# Reading the interface between a nanobody and PTS subunit EIIB

The starting design was a 114-residue nanobody modelled against PTS transporter subunit EIIB from Gammaproteobacteria. Residues are numbered sequentially along each chain, without an antibody scheme.

Target sequence: MNVHEAEKWLSALGGRANVLQLDAVAMTRLRVELGDGSVLSESQLTALGCQGVSQLESGVWHLLIGDKASGLGEALE

Starting nanobody: QVQLVESGGGLVQAGGSLRLSCAASGSTISGRRAGWYRQAPGKQRELVAAINSYGDIYYADSVKGRFTLSRDNAKNTVYLQMNSLKPEDTAVYYCNVYESGSYWGQGTQVTVSS

Folding the sequences together gives this model.
């Protein structure tokens, strides 16, 4: 995962201030807590390689992104 | 393990102010995601304000300009200053900190009378 790809992901999540917490969970998913979840666009996430979005609870989502999850988590820390 | 103790809730008239405190023990909260959610009867819990690990602060639209989140690292405490309170702010307010998992306080009741 290069820095430019990670920046596109951050933008798709609404920018750094909108990402309250981000963790790679398992090899294939990101857990994100967002301030404003309405910024999430299915088309934008799909274009970045996201294969699925599940809301776990208010403010918290899992994004299925495949084996690049840990690399993206590290890049955004 | 992080333990959280909220205080500062109570009954206040509309237009009034309250300051909530969340004292953490068991780990430092410096550099960690910390903030407040609230839940009114019959509603889902909603984010009020949070500071992320980079120090950026997010506020829900319904509280922007009225509430201020702050952190005192020396006291290991997060504060929520609530001004210009409205009856719709009535809820149980929960402190929430993330450290290898979510930690929650027991909640403090805020009641705003019209």

The nanobody gathered around the target's Leu20, a strand residue touched by its Arg33, Leu47, Ala50, Asn52 and Tyr58. Its CDR2 loop also reached the target's helical Arg16 and Ala17, while Tyr98 in CDR3 lay over neighbouring strands. From the framework, Tyr37 hydrogen-bonded to the target's Glu33, and Arg45 engaged target residues Glu57 and Ser58.

Each candidate was made from the current lead and compared with it. All structures and binding effects here are model predictions, and experiments might show something different.

## CDR2 around the target's Leu20

The first candidate put aspartate in place of Asn52 and leucine in place of Tyr58, both in CDR2. Asn52 had hydrogen-bonded to the backbone of target Arg16 and Val19, while Tyr58 had covered Leu20, Gly35 and Asp36. Introducing the pair sharply lowered predicted affinity, and the model could not place the nanobody reliably. Aspartate cannot donate hydrogen bonds as asparagine does, which may have mattered, but either mutation could have been responsible.

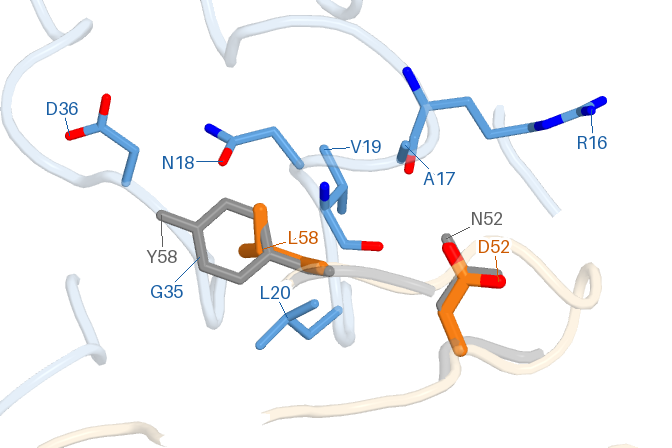
Aspartate 52 and leucine 58 laid onto the earlier pose near target Arg16, Val19 and Leu20, with old side chains gray, new ones orange and the target blue. Throughout, dashed lines are the polar contacts of just the one model drawn; a bond that most other predictions lack is treated as absent in the text.

Next came tyrosine in place of Asn52 and alanine in place of Tyr54, whose ring had rested against target Arg16 and Glu77 while bonding to the backbone of Leu76 and Glu77. Together they greatly weakened predicted binding, leaving no dependable pose. Crowding at 52 and lost surface at 54 were both plausible causes.

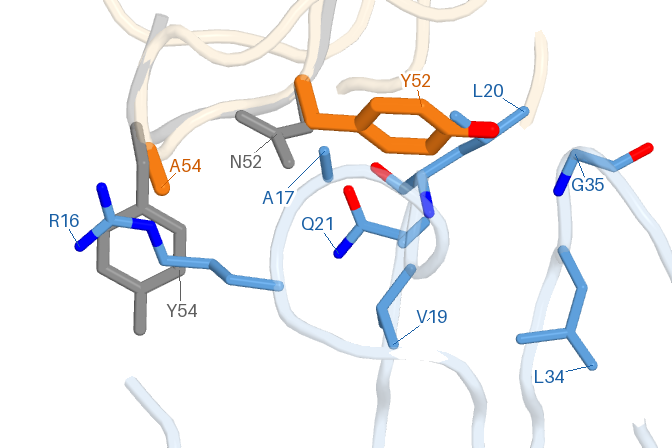
Tyrosine 52 and alanine 54 laid onto the earlier pose near target Arg16, Val19 and Leu20.

Another candidate had only tryptophan in place of Tyr54, beside the target's Arg16 and Glu77. Modelled in complex, it appeared the stronger binder and became the current lead. Trp54 gave up Glu77 but kept Arg16 and the Leu76 backbone bond, and now pressed against Leu10, Val19 and Leu76. The larger ring probably buried more hydrophobic surface, outweighing small losses at the binder's Arg45 and Leu47.

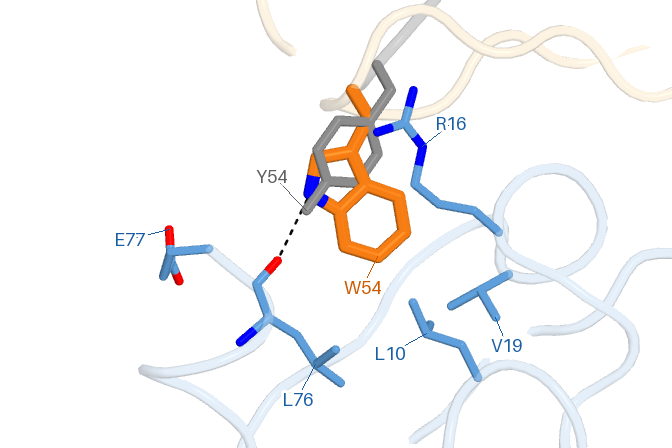
Tryptophan in place of Tyr54, among target Leu10, Arg16, Val19, Leu76 and Glu77.

Leucine in place of Tyr58 was then tried alone. In this lead, the tyrosine touched target Leu20 and Gly35 and hydrogen-bonded to the latter's backbone. The effect was to reduce predicted binding. Leucine reached both residues without the bond, and its branched shape may have covered the patch less well than a flat ring.

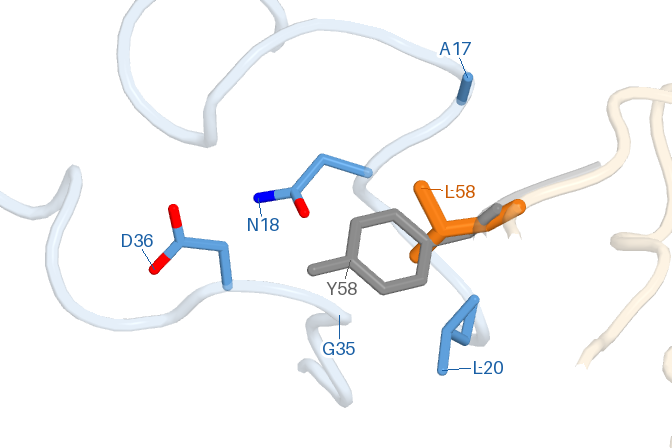
Leucine in place of Tyr58, near target Leu20, Gly35 and Asp36.

## The rim of CDR2 and CDR3

Neither Ser53 in CDR2 nor Ser102 in CDR3 had a steady contact with the target. Introducing lysine in place of Ser53 and asparagine in place of Ser102 raised predicted affinity, and both joined the lead. Lys53 only grazed target Leu76 and Glu77, and Asn102 brushed Arg31, while the binder's Arg33 and Ala50 slipped off Leu20. A positive charge near Glu77 might have helped, but these contacts did not really explain the gain.

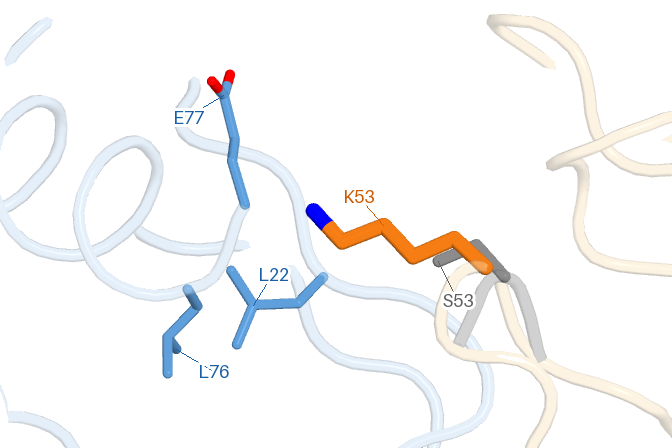
Lysine in place of Ser53, near target Leu22, Leu76 and Glu77.

Asp56 in CDR2 formed a salt bridge with target Arg16 and leaned on Ala17. Lysine in place of Asp56, along with glutamine in place of the lightly engaged Asn102, weakened predicted binding. Lys56 still touched both target residues, and Gln102 skimmed Arg31 and Glu57. Repulsion between lysine and Arg16 was a possible cause, though the glutamine's share was unknown.

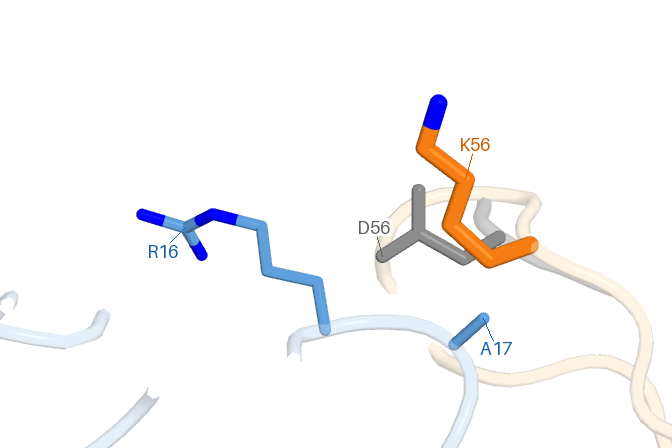
Lysine in place of Asp56, beside target Arg16 and Ala17.

In CDR3, tryptophan went in place of Tyr98, which lay against target Gln21 and Asp23 and hydrogen-bonded to Asp23. The modelled variant seemed no different as a binder, so the lead stood. Trp98 kept Gln21 and traded Asp23 for Arg31, suggesting that another aromatic ring could make up for the lost bond.

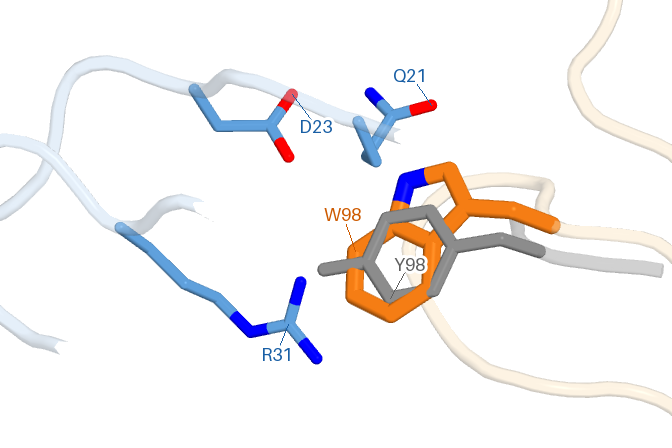
Tryptophan in place of Tyr98, near target Gln21, Asp23 and Arg31.

The following candidate put leucine in place of both Asp56 and Tyr98, the partners of target Arg16 and Asp23. Predicted binding fell relative to the lead. Leu56 stayed against Arg16 and Ala17 without a salt bridge, while Leu98 reached only Gln21. Both sites had lost a polar interaction, and this candidate alone could not say which mattered.

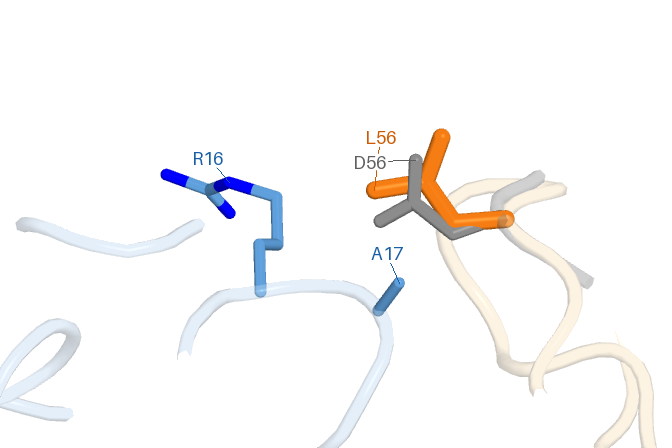
Leucine in place of Asp56, beside target Arg16 and Ala17.

Serine in place of Lys53 and tyrosine in place of Trp54 restored the starting residues beside target Leu76, which the lysine had grazed and the tryptophan had contacted along with Arg16 and Val19. Introducing them lowered predicted affinity substantially. Ser53 made no lasting contact, and Tyr54 returned to Glu77, leaving Val19. This fitted the earlier gain from tryptophan, and showed that Asn102 alone could not sustain the lead's predicted advantage.

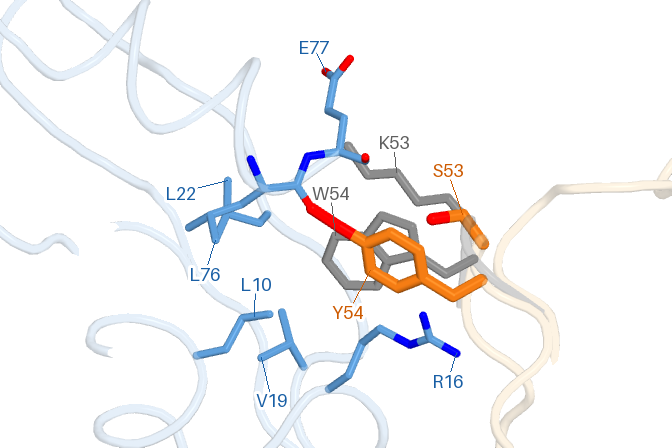
Tyrosine in place of Trp54 and serine in place of Lys53, near target Arg16, Val19, Leu76 and Glu77.

## CDR1 and the patch around Gly35

The binder's Arg33, in CDR1, formed a salt bridge with the target's Glu33. Tyrosine in place of Arg33 weakened predicted binding. The ring settled against target Leu20 and Gln21, while the binder's Leu47 lost touch with Leu20. The new surface apparently did not repay the lost charge pair.

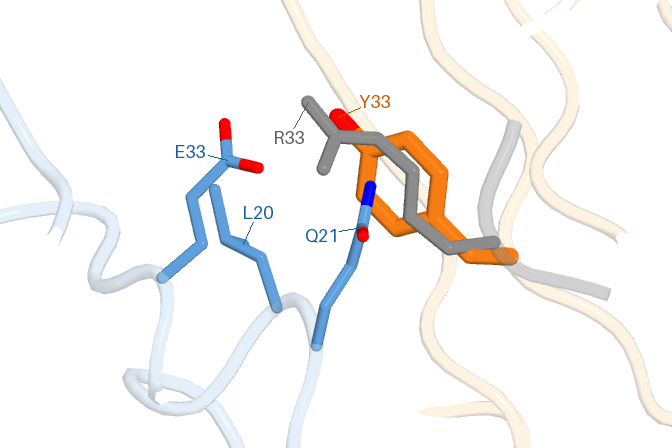
Tyrosine in place of the binder's Arg33, near target Leu20, Gln21 and Glu33.

Asparagine in place of Arg33 was then combined with phenylalanine in place of Asn52, changing the residues that held target Glu33 and the Arg16 and Val19 backbone. The variant was predicted to be a far weaker binder, with no trustworthy placement. Neither new side chain could reproduce its predecessor's interaction, so both were suspects.

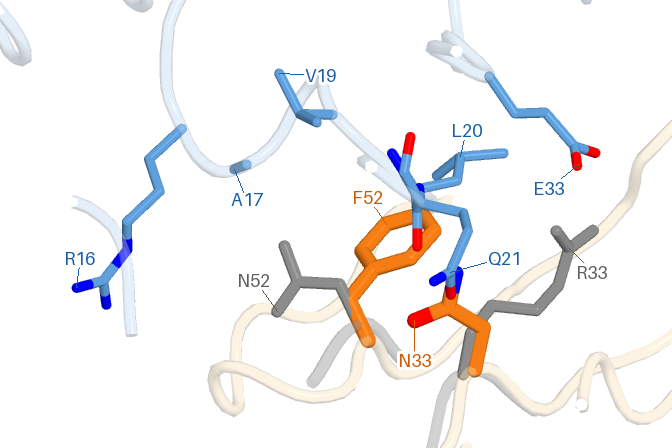
Phenylalanine 52 and asparagine 33 laid onto the earlier pose near target Arg16, Val19, Leu20 and Glu33.

Glutamate went in place of Tyr58, which sat over target Leu20 and Gly35. This cut predicted binding severely, and the model found no convincing arrangement for the complex. A carboxylate probably suited neither hydrophobic Leu20 nor the nearby negative charge of Asp36.

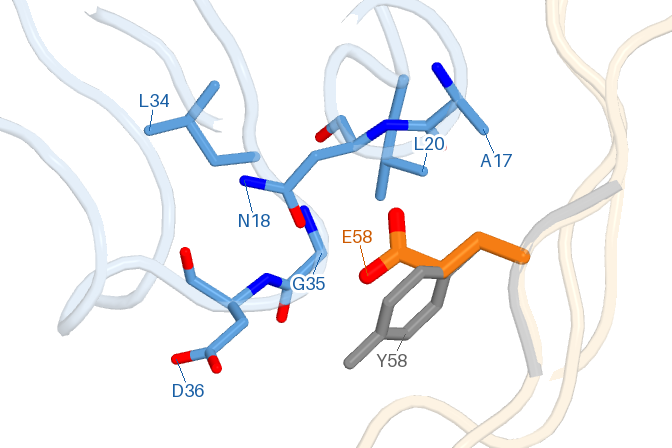
Glutamate 58 laid onto the earlier pose near target Leu20, Gly35 and Asp36.

The next candidate carried lysine in place of Arg33 and phenylalanine in place of Tyr58, the residues facing target Glu33 and the Leu20 and Gly35 patch. Introducing them greatly raised predicted affinity, making this the current lead. Lys33 kept the salt bridge and touched Leu20, while Phe58 spread across Asn18, Leu20, Gly35 and Asp36. The binder's Ala50 regained Leu20, and its Asn102 replaced Tyr37 as a hydrogen-bond partner of Glu33. A closer fit with the charge preserved seemed likely, though neither mutation could be credited alone.

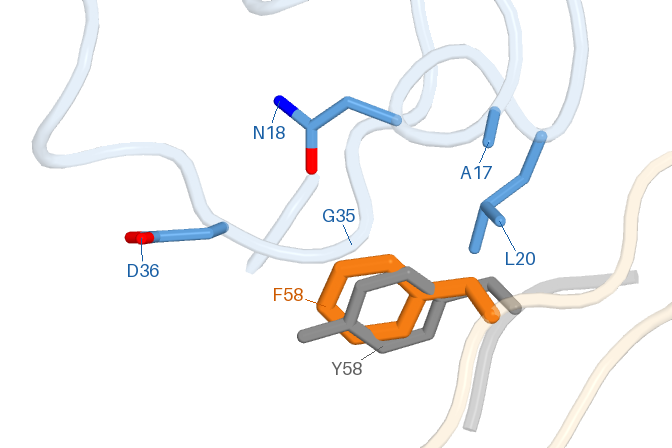
Phenylalanine in place of Tyr58, near target Asn18, Leu20, Gly35 and Asp36.

## Facing the target's Arg16 and Ala17

Asparagine in place of Asp56, the partner of target Arg16, came with methionine in place of Phe58, which covered the patch around Gly35. The pair markedly weakened predicted binding. Asn56 touched only Ala17, Met58 lost Asp36, and the binder's Ala50 and Asn102 lost their contacts. A flexible chain may have supported this arrangement less well than a ring, although losing Arg16 could also have contributed.

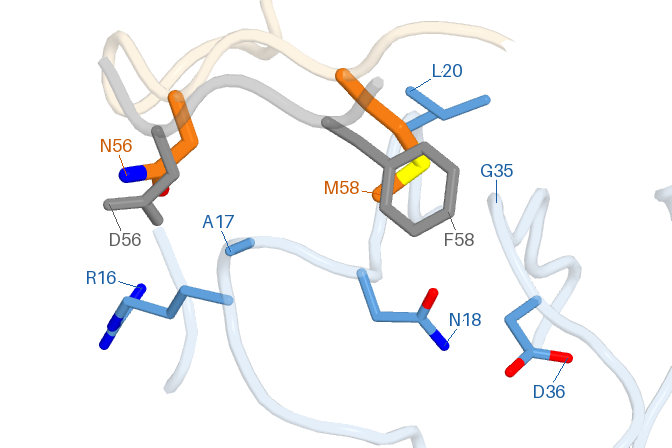
Methionine in place of Phe58 and asparagine in place of Asp56, near target Arg16, Ala17, Leu20 and Gly35.

Glutamate in place of Asp56 lengthened the acid paired with target Arg16. In the modelled complex, it seemed about as good a binder as the lead and was not adopted. Glu56 lay against Arg16 and Ala17, exchanging the salt bridge for a hydrogen bond to Ala17's backbone, apparently an even trade.

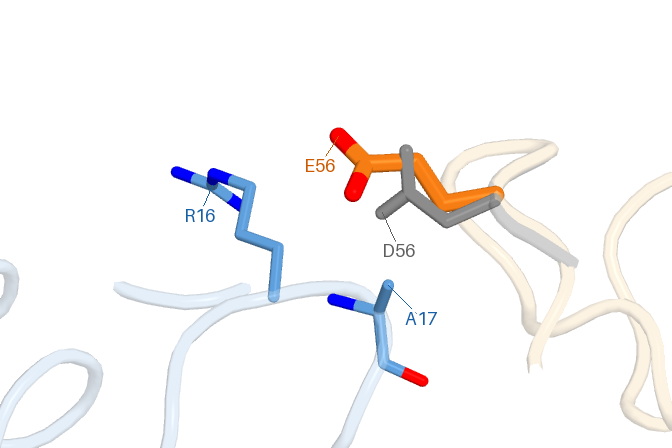
Glutamate in place of Asp56, beside target Arg16 and Ala17.

Leucine in place of Asp56, this time alone, removed the charge facing target Arg16. It did essentially nothing to predicted binding, and aspartate stayed. Leu56 touched Arg16 and Ala17, so simple contact seemed able to replace the salt bridge. That pointed to position 98 as the likelier problem in the double-leucine candidate, although that one had been built on an earlier lead.

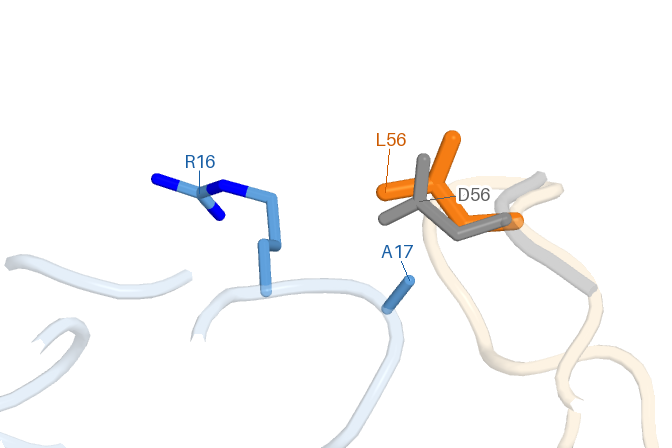
Leucine in place of Asp56, next to target Arg16 and Ala17.

## Around the target's Glu33

The binder's Lys33 touched target Leu20 and paired with Glu33. Introducing aspartate in place of Lys33 drastically lowered predicted affinity and left the pose unresolved. Attraction had probably turned into repulsion, consistent with the milder loss from neutral tyrosine.

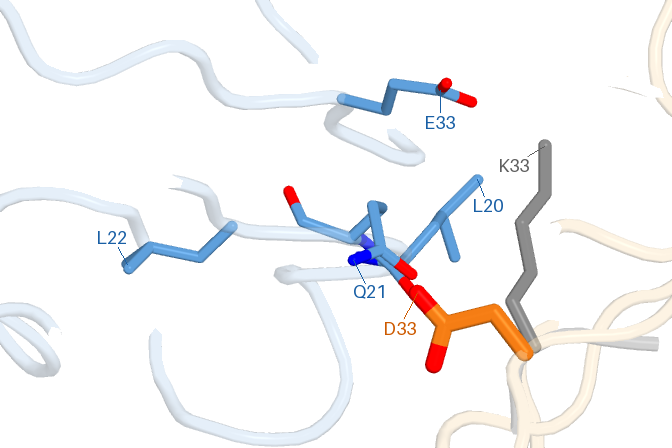
Aspartate 33 laid onto the earlier pose near target Leu20, Gln21 and Glu33.

Tyrosine in place of Phe58, over the target's Gly35 patch, was paired with glutamate in place of Tyr98, which held Gln21 and Asp23. These mutations weakened predicted binding. Tyr58 bonded to the Gly35 backbone but lost Asn18. Glu98 formed a salt bridge with target Arg31 yet sat close to the like-charged Glu33, and the binder's Asn102 lost its bond there. That repulsion may have outweighed the new bridge, but the two mutations were not separated.

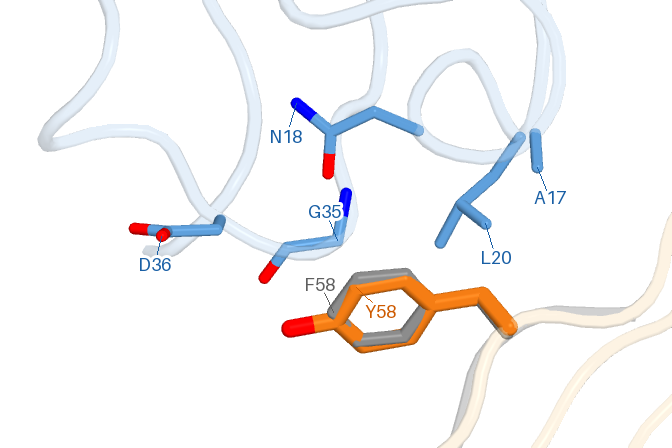
Tyrosine in place of Phe58, near target Asn18, Leu20, Gly35 and Asp36.

## What this surface wants from a binder

The best design carried Lys33, Lys53, Trp54, Phe58 and Asn102, and was predicted to bind far better than the start. In its confidently modelled interface, Lys53 also hydrogen-bonded to the backbone of target Leu76.

Final nanobody: QVQLVESGGGLVQAGGSLRLSCAASGSTISGRKAGWYRQAPGKQRELVAAINKWGDIFYADSVKGRFTLSRDNAKNTVYLQMNSLKPEDTAVYYCNVYESGNYWGQGTQVTVSS

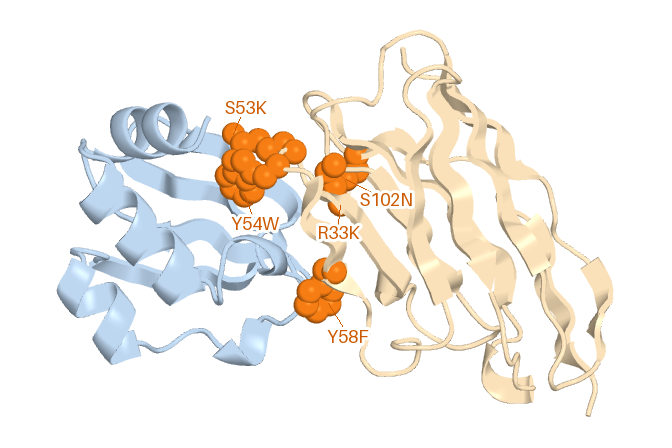
The whole final complex, with the target pale blue, the binder pale orange and side chains that differ from the start as orange spheres.

The predictions favored a close fit around the target's Leu20, with aromatic binder residues nearby: tryptophan at 54 against Val19 and Leu76, and a ring at 58 over Gly35. They favored a positive residue at binder position 33 to meet the target's Glu33. Lysine at 33 and phenylalanine at 58 did best, as a pair. Asn52, with its backbone hydrogen bonds, looked worth keeping, though it was only ever changed alongside another residue.

The edges were more forgiving. Position 56 accepted aspartate, glutamate or leucine, and position 98 accepted tyrosine or tryptophan. Lys53 and Asn102 helped together, for less obvious reasons.

The predictions argued most clearly against acids at binder positions 33 and 58, against giving up the positive charge at 33, and against leucine at 58. More tentatively, they discouraged lysine at 56 beside the target's Arg16, and the loss of the aromatic ring at 98.